The target is the Hpt domain-containing protein of Aureimonas ureilytica.

Target sequence: MKMSSCSQDLPVFDRTILLTNCGGDETLVGEIEGLLLAQLSVARRSLREVAPDERMGIAHALKGTARSCGALRLGDLAARLEGEPEAEENVASVTEAILSLEETLRADLACVTGAG

Starting nanobody binder, numbered sequentially like the target: QVQLVESGGGSVQAGGSLRLSCAASGKNLDFYVFGWFRQAPGKEREGVAALIPIFLETYYADSVKGRFTVSLDNAKNTVYLQMNSLKPEDTALYYCAAGRIRKRGILDPGEADYWGQGTQVTVSA

Here is the predicted structure of the unmutated complex.
């Protein structure tokens, strides 16, 4: 087991955290996942194009949302981007984490809703 | 499971300011929409502002945009409504409410699961 401080050791998506924070309500889980996907899409498209001050604000929001939803890897990387918003490697790391999370959420949302 | 207690109401002259507080207690508060509503005598209760902590988003009714600001103090689990440039038409009983997230936007009164007792705001000419 690796030491816990490295972002690569953090899960892309710990569904148990989200479900617990939703009080066990699977319908609410799906609603939050859909809303999160919308936020992630906007962030992914804008992070490289905005000024560092706006980038810092986006990172701050992503950090909080990601940690509350169980996206611990994105949360940690967003915290790094918030602290160093001019560092292009932090933008790249957050963008990659967003893409991984989007894939995971889309798969989970399809299972949760089950409907068609 | 969520309890909401408002405070900070009172009387003020037009142009003045008040800050309302809504102390929230309960679990998983980040996953609620917090809303401020108001009801003037003889009128329907209307949504004034909303805060969605998990997304750090705020929403306002057109009648209060630019004058009112909703915010959250995470350490105190308290939602605030800062009301500036108050007008006599802002006179109402103000309620804090909370409901589960269903969409982005001002909380629908029918989807509010928890309500505070209300605090009176009176703005005199």
């Amino acid at each position: 087991m690796k030491m816990s401080s490295c972002s690569q050791d953090l899960p892309v998506f710990d569904r148990t955290i989200l479900l617990t924070n939703c009080g066990g309500d699977e319908t609410l889980v799906g609603e939050i996942e859909g809303l999160l996907l919308a936020q992630l899409s906007v962030a992914r498209r804008s992070l490289r194009e905005v000024a560092p001050d706006e980038r810092m604000g986006i990172a701050h929001a992503l950090k909080g949302t990601a940690r509350s939803c169980g996206a611990l890897r994105l949360g940690d990387l967003a915290a790094r981007l918030e602290g160093e918003p001019e560092a292009e490697e932090n933008v790249a790391s957050v963008t990659e984490a967003i893409l991984s999370l989007e894939e995971t959420l889309r798969a989970d949302l399809a299972c949760v809703t089950g409907a068609g | 499971q969520v309890q909401l207690v408002e405070s900070g109401g009172g009387s003020v002259q037009a142009g003045g300011s008040l800050r309302l507080s809504c102390a929230a207690s309960g679990k998983n508060l980040d996953f609620y929409v917090f809303g401020w509503f108001r009801q003037a005598p003889g009128k329907e209760r209307e949504g004034v502002a909303a805060l969605i902590p998990i997304f750090l988003e705020t929403y306002y009714a057109d009648s209060v945009k630019g004058r009112f600001t909703v915010s959250l103090d995470n350490a105190k689990n308290t939602v605030y409504l800062q009301m500036n440039s108050l007008k006599p038409e802002d006179t109402a009983l103000y309620y804090c409410a909370a409901g589960r997230i269903r969409k982005r936007g001002i909380l629908d009164p029918g989807e509010a699961d928890y309500w505070g007792q209300g605090t009176q705001v009176t703005v005199s000419a």

All structures and outcomes below come from computation, and no affinity has been measured.

The first step combines F31P, L56G and R104M, and the variant should bind less tightly than the parent sequence, here the starting nanobody. In the parent, CDR1 residue F31 packs against target L18, N21, C22, I32, S68 and C69, CDR2 residue L56 meets target A61, and CDR3 residue R104 only grazes the target. The variant has no reliable modelled pose. Losing the aromatic ring is a plausible cause, although the three substitutions cannot be separated.

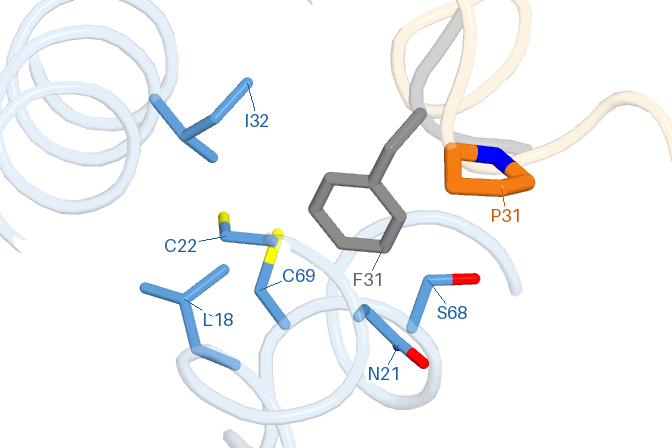
F31P beside target L18, N21, C22, I32, S68 and C69, with the old side chain gray, the new one orange and target residues blue. Here and below, any dashes link polar atoms that lie close in one sampled model; the discussion ignores those that don't recur across predictions.

N28T with F55W leaves the nanobody a weaker predicted binder. N28 in CDR1 rests on target N21, while F55 in CDR2 lies against target L35, Q39 and T65. The variant cannot be placed with confidence. Tryptophan may be too bulky for this site, but the change at 28 could also contribute.

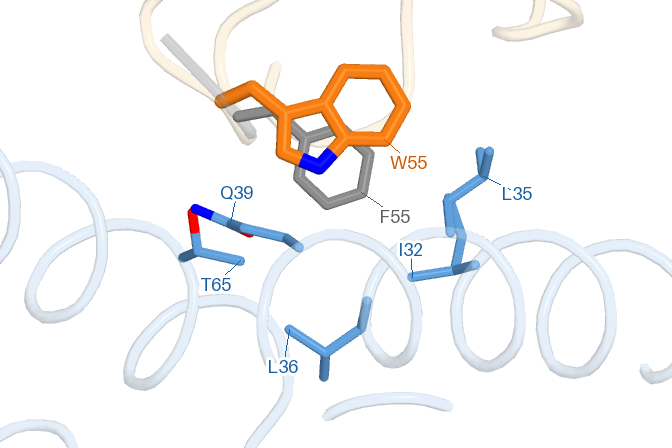
F55W beside target I32, L35, L36, Q39 and T65.

Engineered into the parent sequence, F31W, F55A and L56F are predicted to loosen binding. Again no dependable pose emerges. The substitutions enlarge the side chains facing target C22 and A61 while removing the ring that covers target L35, so both crowding and lost hydrophobic contact are possible.

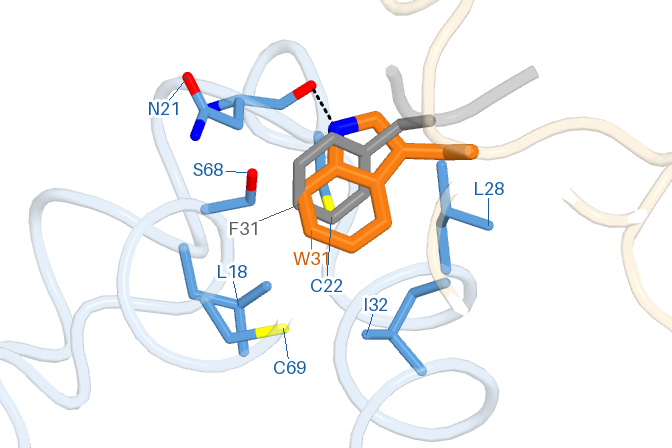
F31W beside target L18, N21, C22, L28, I32, S68 and C69.

I54V with K103R likely makes the nanobody a tighter binder, and this variant becomes the parent sequence. In CDR2, V54 keeps the backbone hydrogen bond to target T65 but gives up isoleucine's packing on T65, S68 and C69. In CDR3, K103 had no stable contact, whereas R103 forms a salt bridge and a backbone hydrogen bond with target E31 and packs against target G34 and L35. Binder F55 gains contact with target I32 and a backbone hydrogen bond to Q39, while binder R102 loses its bridge to E31. Arginine's broad charged group suits a glutamate, but neither substitution is tested alone.

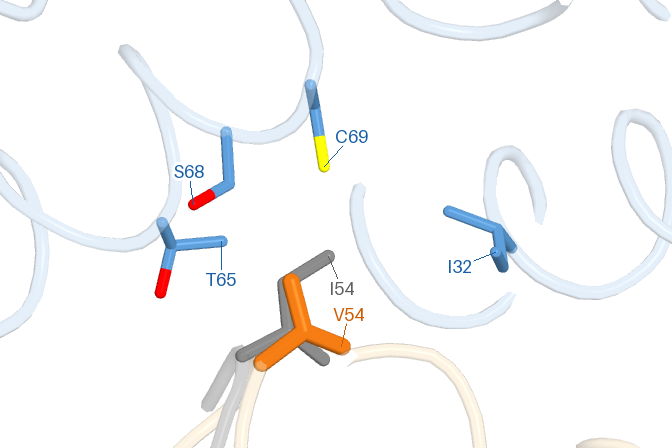
I54V beside target I32, T65, S68 and C69.

Against this target, the variant carrying R102Y and R103K is predicted to be a far worse binder than the parent sequence. Binder R102 only brushes target E31 and L35, while R103 holds the salt bridge to E31. No credible pose remains after both are replaced, even though lysine keeps the charge at 103.

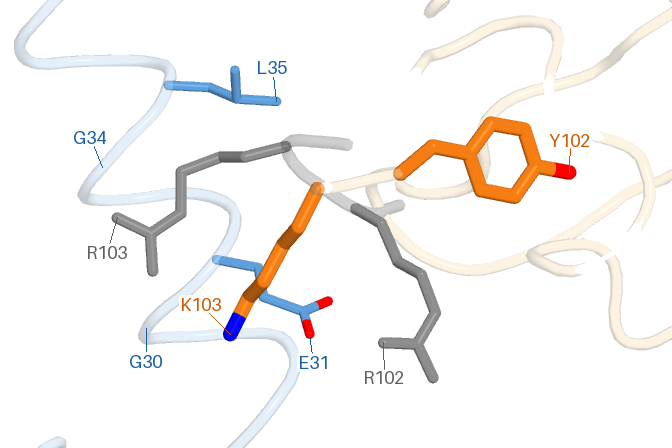
R102Y and R103K beside target G30, E31, G34 and L35.

With R102I alone, the computed affinity is far lower than that of the parent sequence. The pose again becomes uncertain, which the light contacts of R102 do not explain. Both tyrosine and isoleucine remove a positive charge near target E31, so electrostatic attraction or an effect on CDR3 shape may be involved.

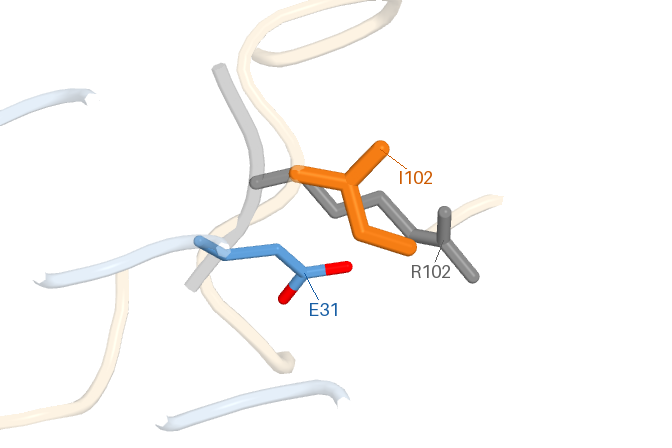
R102I beside target E31.

The variant with N28G and R104F should bind less tightly than the parent sequence. Glycine gives up the packing on target N21, and neither side chain at 104 makes a lasting contact. Binder F55 and I101 gain packing on target Q39 and L28, respectively, but R103 loses its backbone hydrogen bond to target E31.

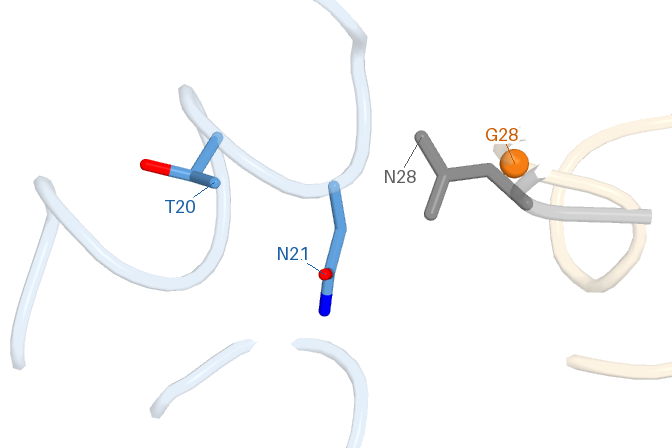
N28G beside target T20 and N21.

I101P with R104F leaves the nanobody a much weaker predicted binder. In CDR3, I101 packs on target I32, whereas proline lies against target L28 and L35. F104 stays off the target. Binder R103 loses both its polar interactions with target E31, and a new bridge from R100 to that glutamate apparently does not compensate.

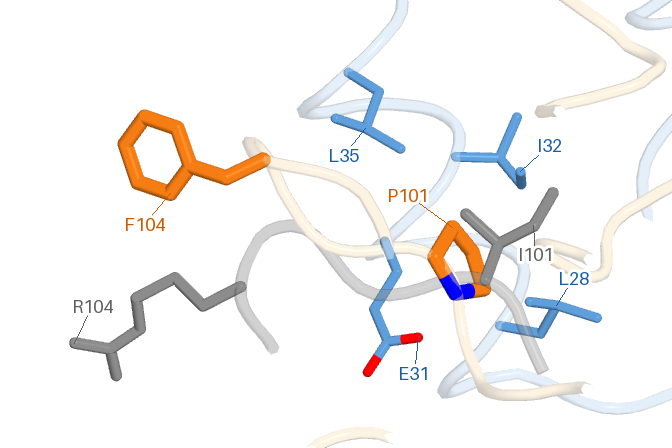
I101P and R104F beside target L28, E31, I32 and L35.

Introduced alone into the parent sequence, N28G is expected to loosen binding. Packing on target N21 fades to a marginal touch, and binder R103 loses its polar interactions with target E31 and its packing on L35. New contacts, including a hydrogen bond from binder D30 to target S68, do not offset this. The scattered changes suggest that, in this background, glycine shifts how the nanobody sits.

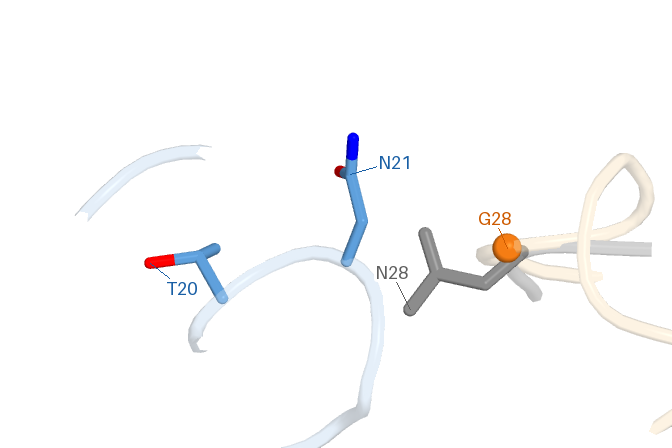
N28G beside target T20 and N21.

V33S likely makes the nanobody a far looser binder than the parent sequence. Neither valine nor serine at this CDR1 position contacts the target consistently, and only the backbone hydrogen bond from binder R103 to target E31 is lost. The contacts do not account for so large an effect. Valine may support the binding loops through internal packing that a small polar residue cannot supply.

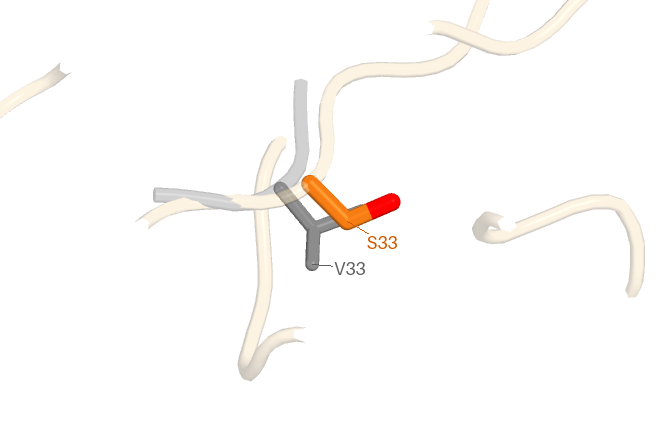
V33S, with no target residue close enough to be drawn.

The variant combining L56G and R104F is modelled as a worse binder than the parent sequence. Glycine removes the hydrophobic contact with target A61, F104 again finds no partner, and the backbone hydrogen bond from binder R103 to target E31 disappears. The share of each substitution is unresolved.

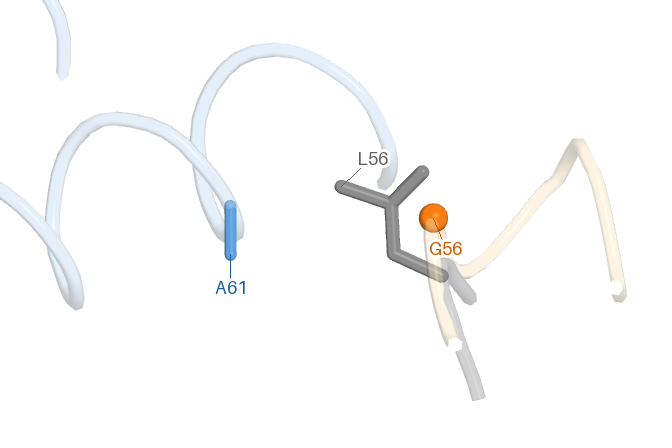
L56G beside target A61.

With N28G, I101P and R104F together, the predicted affinity falls far below that of the parent sequence. G28 only skims target N21 and C22, P101 trades target I32 for L28 and L35, and F104 remains unengaged. Binder R103 loses both polar interactions with target E31, and F55 exchanges its hydrogen bond to target Q39 for packing.

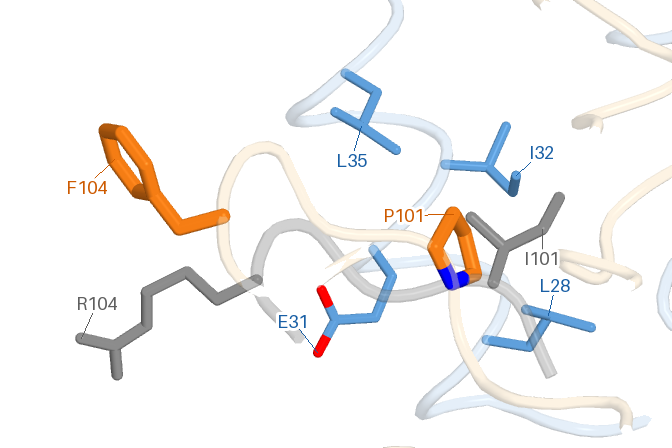
I101P and R104F beside target L28, E31, I32 and L35.

The variant with F55E and L56R should bind far less tightly than the parent sequence. Binder F55 covers target I32, L35, L36 and T65, and L56 meets target A61. With both replaced, no trustworthy pose is found. Burying charged groups against this largely nonpolar surface would be costly, which probably explains the result.

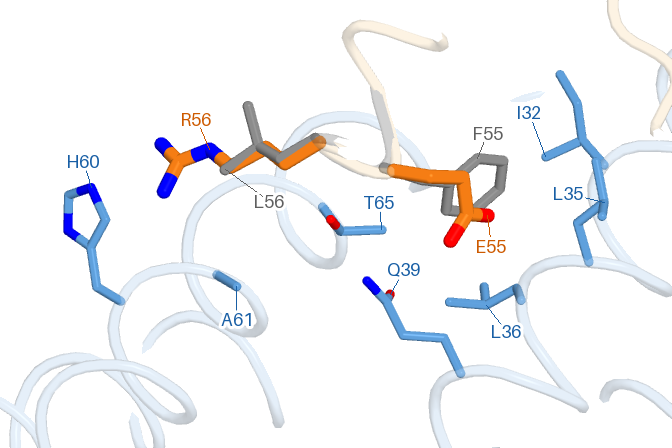
F55E and L56R, with the variant laid onto the parent's pose, beside target I32, L35, L36, Q39, H60, A61 and T65.

N28G, I101P and D108Q together leave the nanobody a stronger predicted binder, and all three enter the parent sequence. P101 packs against target L28, E31 and L35, and binder F31 and Y32 also reach target L28, while G28 makes only glancing contacts. Binder L56 leaves target A61, and the backbone hydrogen bonds from F55 and R103 are lost. Position 108 in CDR3 has no steady contact before or after, yet N28G and I101P fared poorly in earlier variants that kept D108. Removing its negative charge may alter the loop's shape or ease its approach to the acidic target residues.

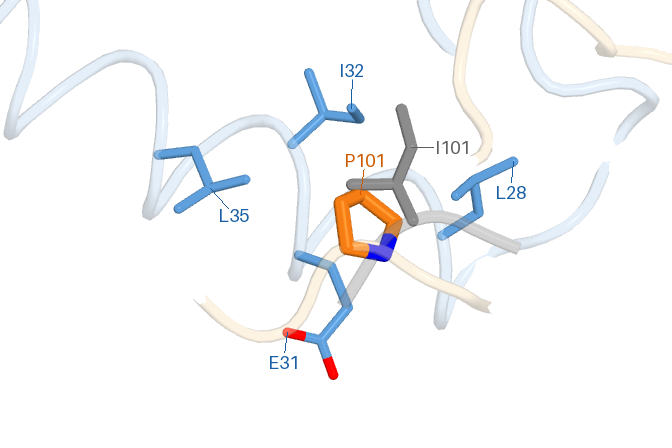
I101P beside target L28, E31, I32 and L35.

Engineered into this new parent sequence, R104F is predicted to tighten binding and is carried forward. Here R104 packs on target L35 and hydrogen-bonds to its backbone. Phenylalanine keeps only the packing, plausibly a better match for leucine, while binder R100 and R102 gain contacts with target E31 and P101 loses one. This variant differs from the much weaker N28G, I101P and R104F combination only by D108Q, so that substitution matters in this background despite lying outside the interface.

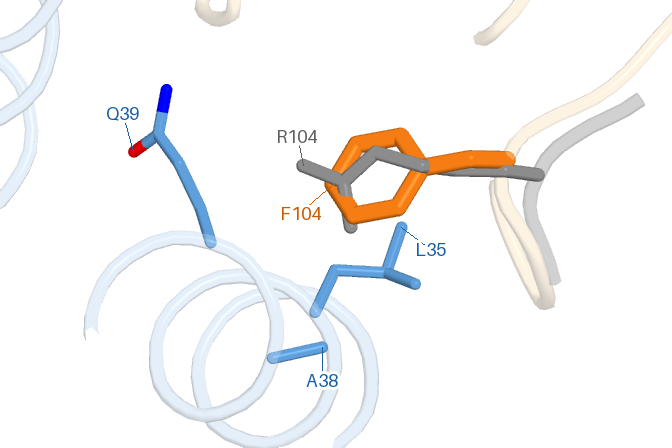
R104F beside target L35, A38 and Q39.

F31I likely makes the nanobody a far looser binder than the parent sequence. Isoleucine still packs on target N21, C22, L28 and I32 but no longer reaches L18 or S68, and binder K27 loses contact with target G23. Hydrophobicity alone seems insufficient here. Together with the proline and tryptophan variants, this suggests a site matched to the size and flat shape of phenylalanine.

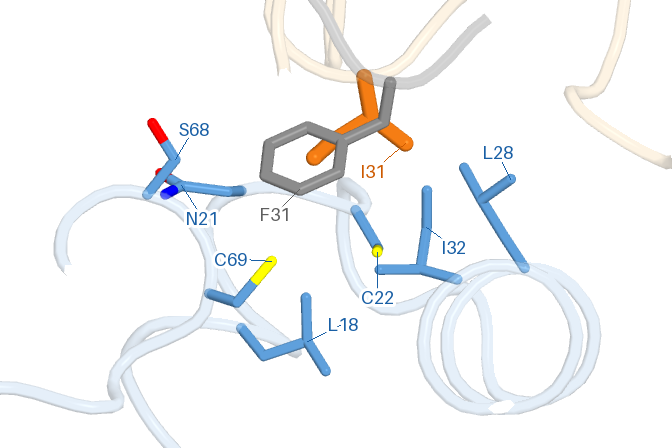
F31I beside target L18, N21, C22, L28, I32, S68 and C69.

The variant with D30N, L56G and F104L is predicted to be about as good a binder as the parent sequence, which is retained. Position 30 in CDR1 makes no stable contact either way. G56 gives up the contact with target A61 that L56 has regained, while L104 packs on target L35 and Q39. Gains, including a hydrogen bond from binder E57 to target Q39, may balance losses such as the bridge from binder R102 to target E31.

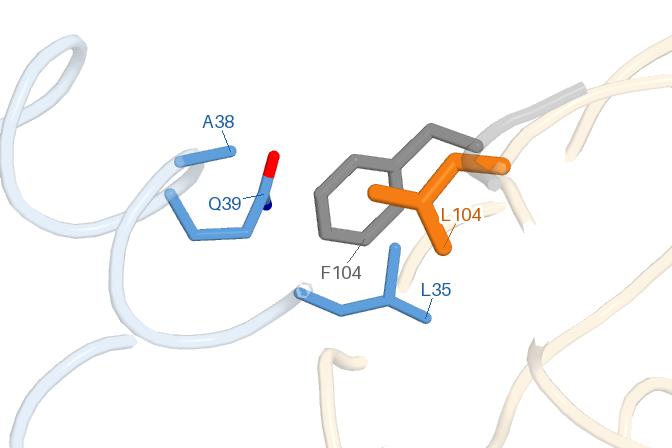
F104L beside target L35, A38 and Q39.

With G99A, the modelled affinity is higher than that of the parent sequence, and the substitution is kept. Neither residue at this CDR3 position has a steady target contact. Nearby, binder P101 shifts from target L35 onto E31 and I32, and R102 loses its bridge to E31. Alanine restricts the backbone more than glycine, so it may steady the loop in a favorable shape.

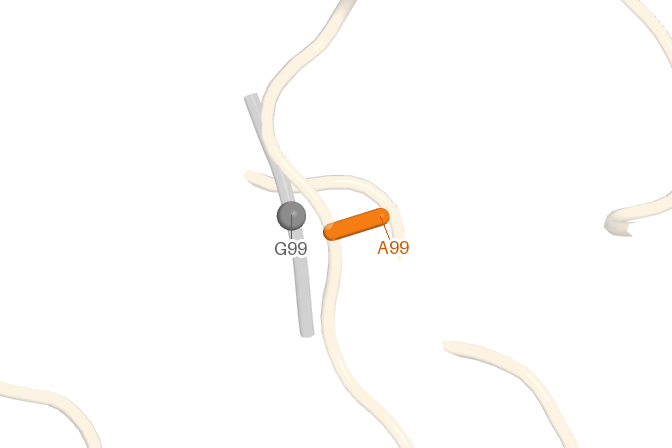
G99A, with no target residue close enough to be drawn.

This variant is the best design overall. It carries N28G, I54V, G99A, I101P, K103R, R104F and D108Q, has a confidently modelled interface, and is predicted to bind far better than the starting nanobody.

Final sequence: QVQLVESGGGSVQAGGSLRLSCAASGKGLDFYVFGWFRQAPGKEREGVAALIPVFLETYYADSVKGRFTVSLDNAKNTVYLQMNSLKPEDTALYYCAAARPRRFGILQPGEADYWGQGTQVTVSA

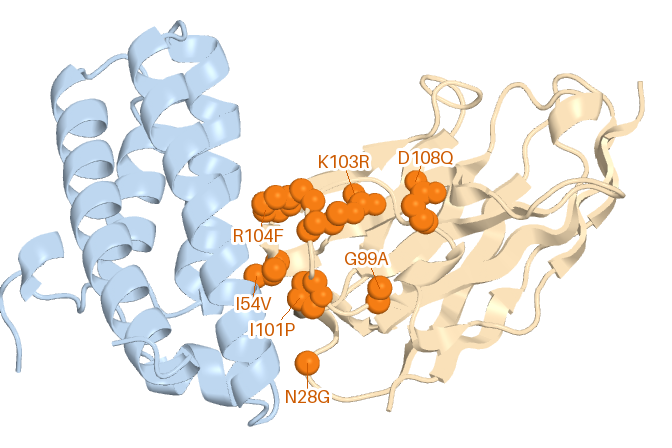
The final complex, with the target pale blue, the binder pale orange and side chains that differ from the start as orange spheres.

The predictions favor a binder that covers the target's helical face with nonpolar side chains and places positive charge near its acidic residues. Phenylalanine at binder position 31 fits among target L18, N21, C22, L28, I32 and S68. Another at 55 covers target I32, L35, L36, Q39 and T65, although it is never varied alone. V54 supplies a backbone hydrogen bond to target T65, and L56 adds a contact with target A61 that appears less essential. In CDR3, R100 pairs with target D25 and E31, compact P101 packs on target L28, E31 and I32, and a hydrophobic residue at 104 meets target L35.

The predictions also favor V33, A99, R102 and Q108, none of which holds a steady contact in the final model. They disfavor replacing either F31 or F55, putting charges at 55 and 56 together, making 33 polar, and removing the arginine at 102. N28G, I101P and R104F appear in improved designs only alongside D108Q, so they should not be assumed to transfer individually.